User: The target is a two-component system response regulator from Flavobacteriales, possibly just one domain of it.

Target sequence: MLLTIYILYVDDEESNLIALKATFRRDYEVFTATSGQEALDLLKNQVVNVIISDQRMPGMNGVEFFQKAKEILPGPIRILLTGYADINAVIDAINKGEVYRYVQKPWDEDDLRFILNSDFELFDLRSRNGELTDKLKKVNKQLEFLLRQNLIS

Starting minibinder sequence: SKEEKIEEALETYFKGLEEDNGEDFREFLISRGILEFVAQFLGVKFDERLFVKYLKEYLRGEITFEEHKELVRELFKEALKQ

Model: All structures and binding effects discussed here are predictions from modeling, not measurements.

User: What do the edits D20E and K56F do to the binder?

Model: Predicted binding is essentially unchanged, so neither is kept. They lengthen an acid in helix 1 and make a helix 3 lysine aromatic, but the model cannot reliably place either sequence on the target.

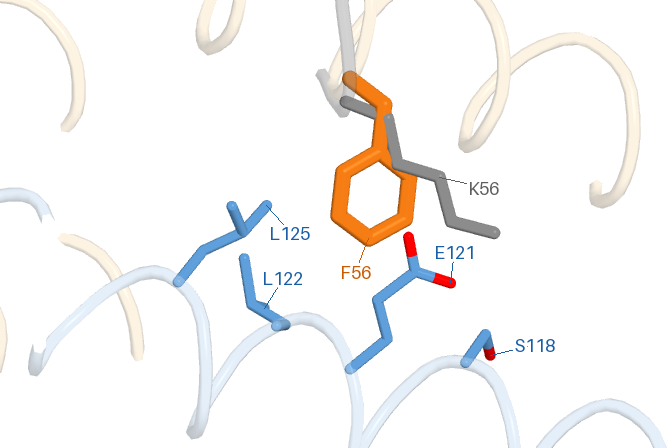
K56F near target Ser118, Glu121, Leu122 and Leu125, with the old side chain gray, the new one orange and target residues blue. Each close-up shows one of several predicted models, with close polar atoms joined by dashes; the text goes by what most predictions agree on, which may be fewer bonds.

User: What about F37N, in helix 2?

Model: This mutant is about as likely to bind as the parent sequence, by the model. Trading the ring for a small polar amide leaves the docking uncertain.

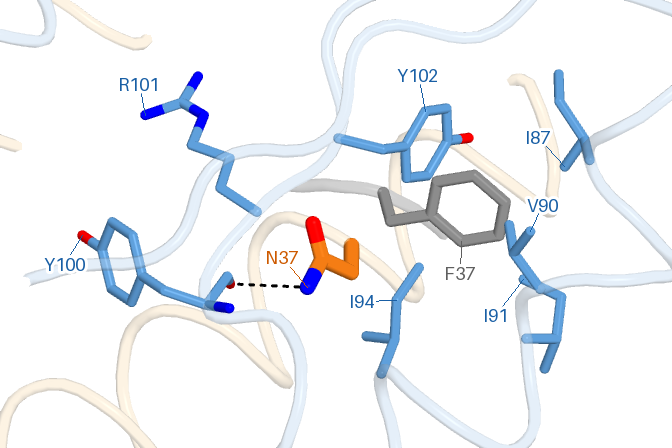
F37N near target Ile87, Val90, Ile91 and Tyr102.

User: And F25M with R32K, in the same helix?

Model: The pair is predicted to be neutral and is dropped. A defined interface does appear: Met25 rests against target Phe123 and Arg126, while Lys32 touches target Leu122 and pairs with Asp119. Nearby target Arg101 shares the lysine's charge and may offset that attraction.

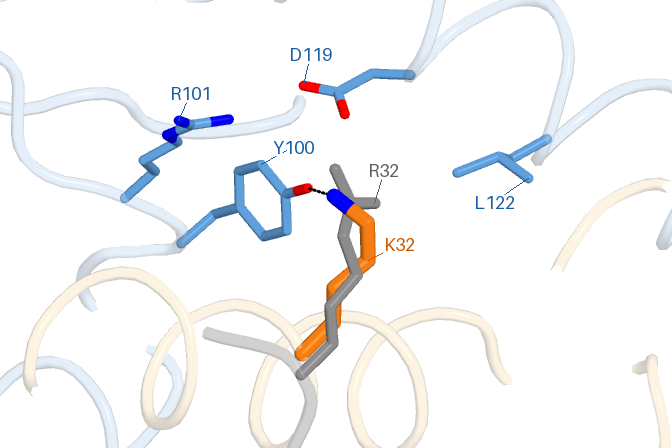
R32K near target Arg101, Asp119 and Leu122.

User: How does F37V with F41I fare?

Model: The model sees no real difference. Both helix 2 rings become smaller, branched side chains, and the binder still has no clear placement.

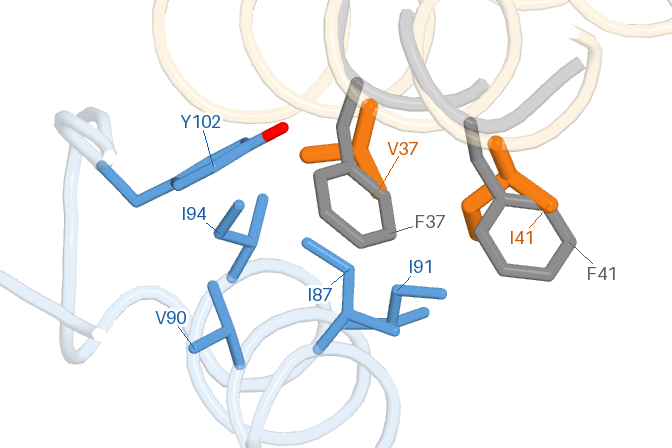
F37V and F41I near target Ile87, Val90, Ile91 and Tyr102.

User: And F37L?

Model: Predicted stability stays level, so the parent sequence stands. Leu37 does settle against target Ile87, Ile91 and Tyr102, a hydrophobic patch, but that brings no overall gain.

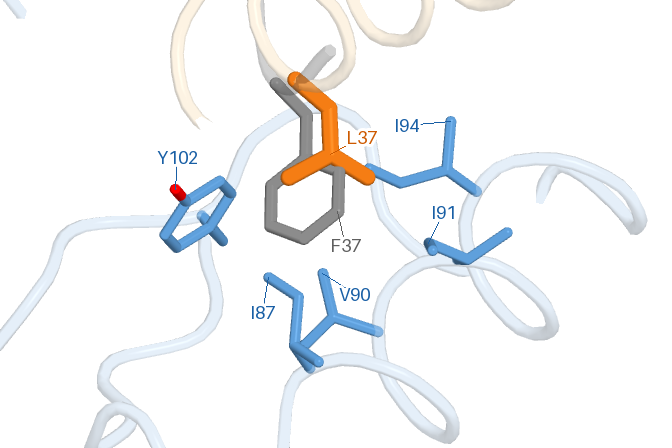
F37L near target Ile87, Ile91 and Tyr102.

User: What happens with I34E and L55F?

Model: Together they are predicted to destabilize the complex and are discarded. Helix 2 trades a hydrophobic side chain for a charge, and helix 3 gains bulk. With neither version reliably docked, contacts cannot explain the loss.

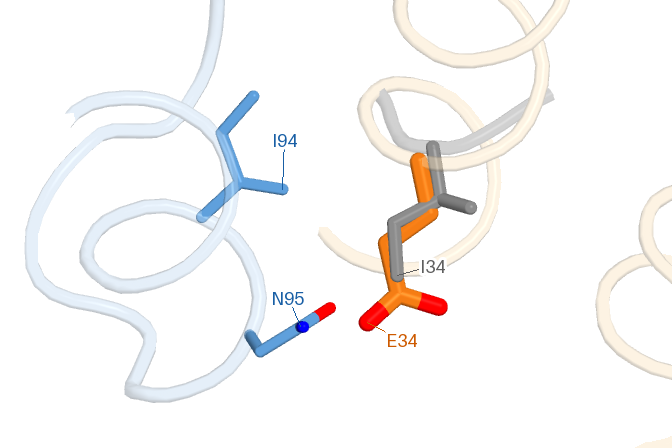
I34E near target Ile94 and Asn95.

User: What does I30K do?

Model: It makes the binder more likely to bind, by the model, and is carried forward. The binder now has a defined position, with Lys30 in helix 2 against target Gly97. Lysine may suit this spot because its carbon chain can pack while its charged tip reaches water.

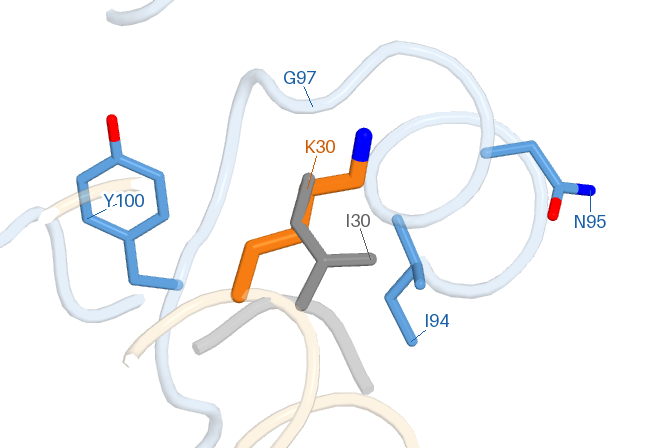
I30K near target Ile94, Asn95 and Gly97.

User: And F37V alone, on that background?

Model: This edit is predicted to stabilize the complex and joins the parent sequence. Phe37 touches target Ile87, Val90, Ile91 and Tyr102; valine keeps all but Ile91, and binder Glu48 eases away from target Phe114. A compact side chain may let helix 2 sit better on the patch.

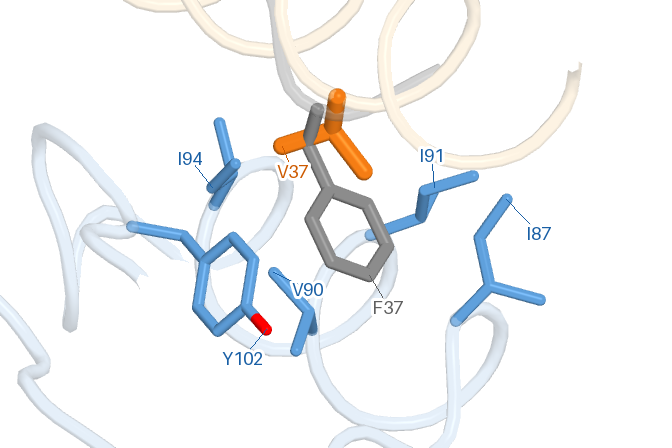
F37V near target Ile87, Val90, Ile91 and Tyr102.

User: What about E48D, in helix 3?

Model: It leaves predicted binding much the same and is not kept. Asp48 packs against target Phe114, which glutamate only grazes, and binder Phe41 gains contact with target Ala85, Asp86 and Tyr102. Extra contacts need not mean a better design.

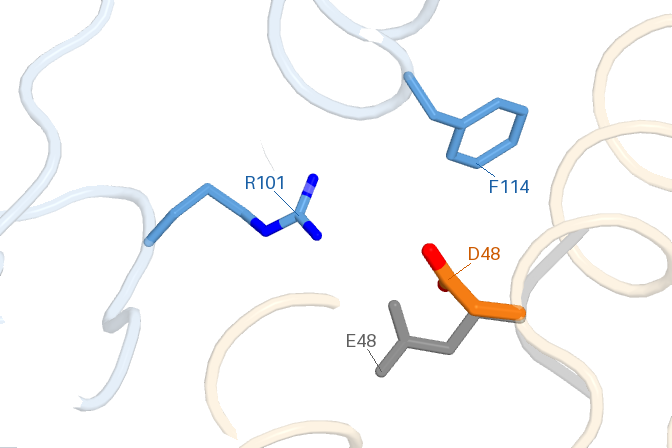
E48D near target Arg101 and Phe114.

User: And E36W, in helix 2?

Model: The model rates this mutant level with the parent sequence, so Glu36 stays. Its salt bridge to target Arg101 gives way to tryptophan packing on that arginine, and binder Glu48 meets target Phe114. The trade appears even.

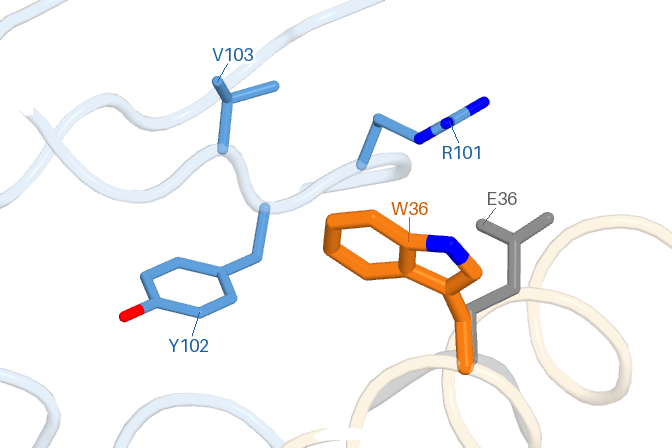
E36W near target Arg101, Tyr102 and Val103.

User: How about I34V with E36D?

Model: No appreciable change is predicted, and both are dropped. Val34 keeps the contact with target Ile94 and adds Ile91, while the shorter Asp36 still pairs with target Arg101. Binder Gln40 loses its hydrogen bond to target Gln104.

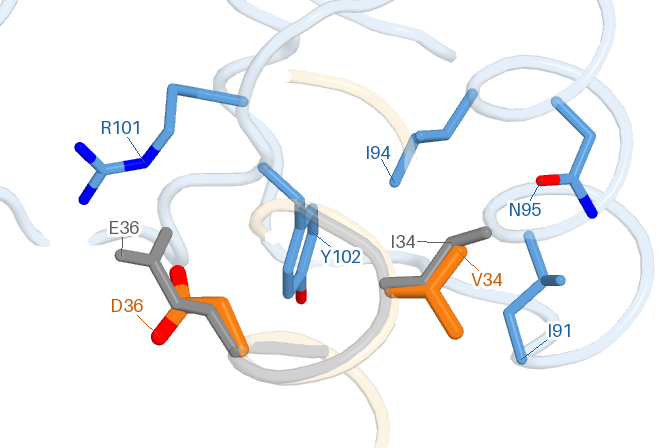
I34V and E36D near target Ile91, Ile94 and Arg101.

User: What do D20E and K56F do in the current parent sequence?

Model: Here they are predicted to stabilize the complex, and both are kept. Glu20 retains the salt bridge to target Arg126 but loses a backbone hydrogen bond. Phe56 gives up lysine's salt bridge to target Glu121, still packs against Glu121 and Leu125, and adds Leu122. Nearby, binder Phe28 gains Leu122 contact as Leu55 loses it.

An aromatic ring plausibly suits those leucines, though neither edit can be credited alone. The pair's earlier neutrality suggests that it helps only once the binder is seated.

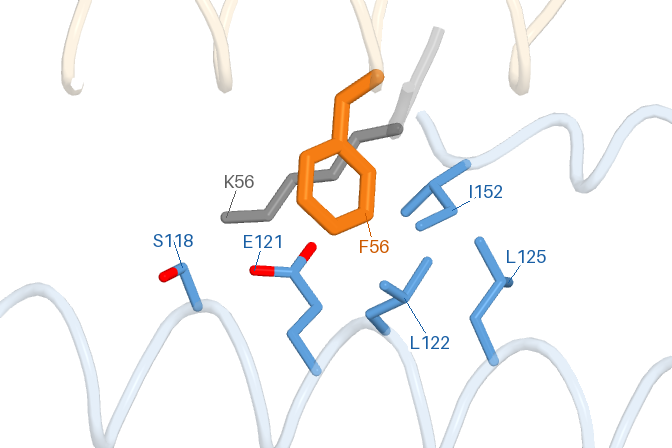
K56F near target Ser118, Glu121, Leu122 and Leu125.

User: And R26E, in helix 2?

Model: By the model, this mutant is more likely to bind, and it becomes the parent sequence. Arg26 has no lasting target contact, and Glu26 only brushes target Arg126. Reversing the charge near that arginine may help, but the contacts say little.

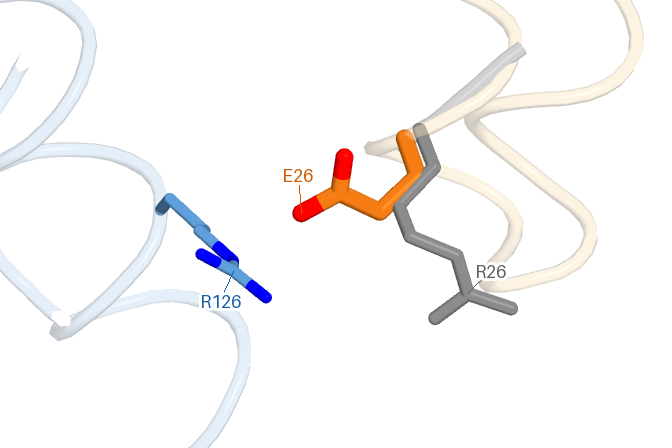
R26E near target Arg126.

User: What about V37L with F41L?

Model: They are predicted to destabilize the complex severely and are discarded. Leu37 trades target Val90 for Ile91. Phe41 spans target Ala85, Asp86, Ile87 and Tyr102, whereas leucine reaches only Ile87. Binder Lys30 also leaves target Ile94. Binder Gln40 gains hydrogen bonds to target Tyr102 and Gln104, which apparently cannot make up for the lost packing.

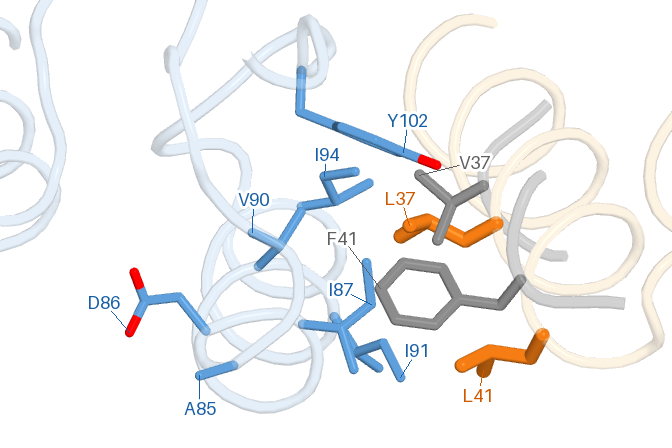
V37L and F41L near target Ala85, Ile87, Val90 and Tyr102.

User: And F41I by itself?

Model: The mutant is less likely to bind, by the model, so Phe41 stays. Isoleucine also reaches only target Ile87, and binder Val37 shifts from target Val90 to Ile91, though Gln40 bonds to target Gln104. The broad ring seems to cover a surface that aliphatic side chains cannot.

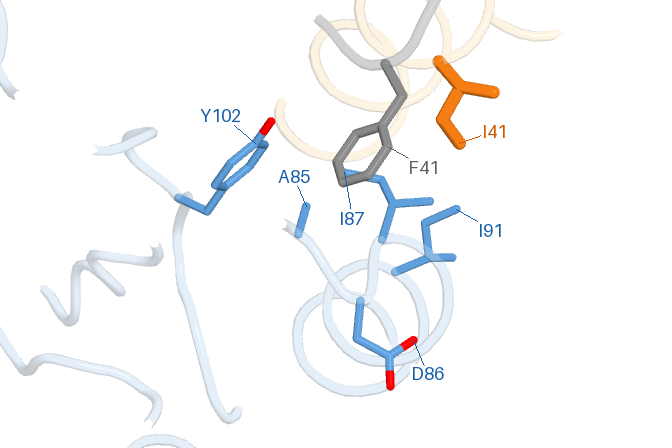
F41I near target Ala85, Asp86, Ile87 and Tyr102.

User: How do K30Q and V37M fare?

Model: A large drop in stability is predicted, and neither is kept. Gln30 still touches target Ile94 but loses lysine's packing on Asn95 and hydrogen bond to its backbone. Met37 adds target Ile91, while binder Phe41 loses target Ala85. Either edit could be responsible, although extra bulk at 37 again accompanies a steep loss.

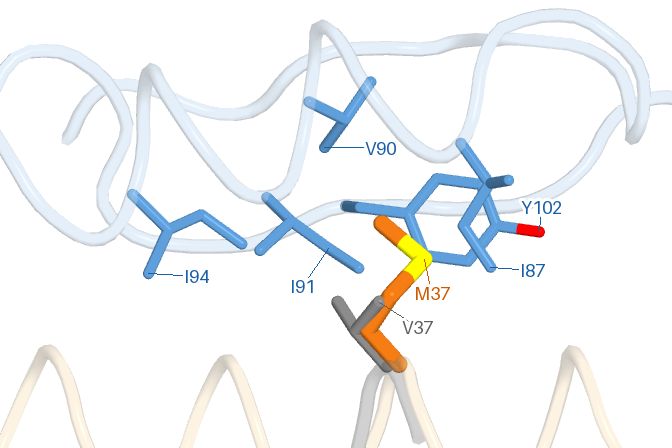
V37M near target Ile87, Val90, Ile91 and Tyr102.

User: What about G33A with V52T?

Model: The model predicts a more stable complex, and both are carried forward. Gly33 hardly reaches target Ile94 and Tyr100, whereas alanine packs against both. Thr52, like valine, rests on target Phe114. Binder Glu26 also gains target Tyr100, and Phe56 gains Ser118. Alanine may fill a gap and steady helix 2, but its share cannot be separated from threonine's.

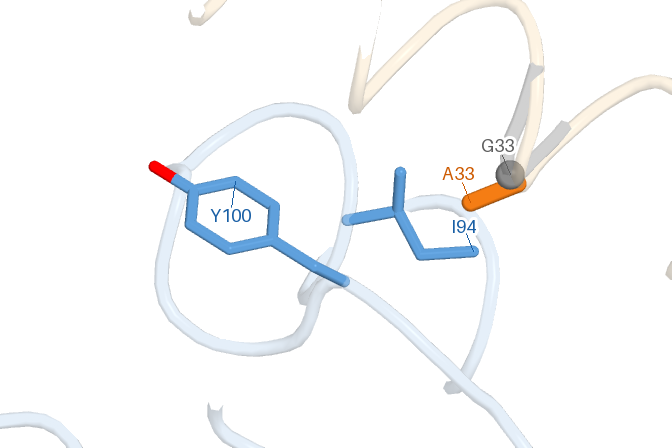
G33A near target Ile94 and Tyr100.

User: And E36A?

Model: Predicted binding hardly moves, so the parent sequence stands. Alanine loses the salt bridge to target Arg101 and makes no lasting contact in its place. As with tryptophan, that bridge appears dispensable.

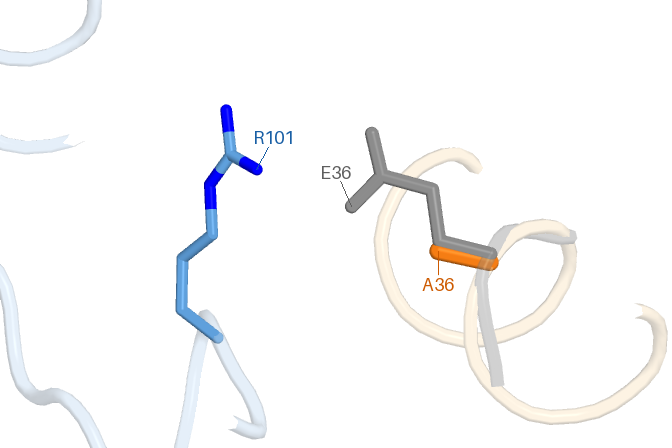
E36A near target Arg101.

User: Which design is best overall, and what does this target want?

Model: The best carries D20E, R26E, I30K, G33A, F37V, V52T and K56F. By the model, it is far more likely to bind than the starting design, with a confidently placed interface.

Final sequence: SKEEKIEEALETYFKGLEEENGEDFEEFLKSRAILEVVAQFLGVKFDERLFTKYLFEYLRGEITFEEHKELVRELFKEALKQ

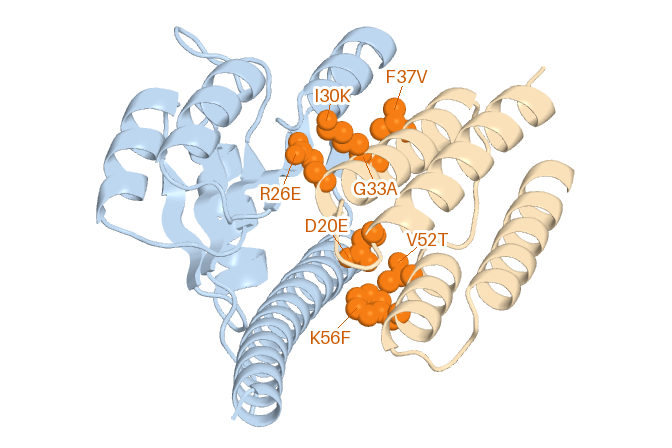
The final complex, with the target pale blue, the binder pale orange and side chains that differ from the start as orange spheres.

The predictions favor a closely fitted helix 2: compact Val37 against target Val90 and Tyr102, aromatic Phe41 over Ala85 and Ile87, and small Ala33 against Ile94 and Tyr100. Binder Phe25 and Leu29 cover target Phe123. On helix 3, they favor Phe56 against target Leu122, with Thr52 on Phe114, though each arrived alongside another edit.

Among charged residues, they favor Lys30 reaching the backbone of target Asn95, and Glu26, which in the final model pairs with target Lys70 and hydrogen-bonds to Tyr100. Binder Glu20, Arg32, Arg49 and Arg60 form further salt bridges with target Arg126, Asp119, Asp111 and Glu121, respectively, although their individual value is untested.

Binder position 36 tolerates varied side chains, and 48 accepts either acid. The predictions argue against replacing the ring at 41 with an aliphatic side chain and against enlarging Val37. Less certainly, since these edits came in pairs, they disfavor giving up Lys30 for glutamine or combining an acid at 34 with a ring at 55.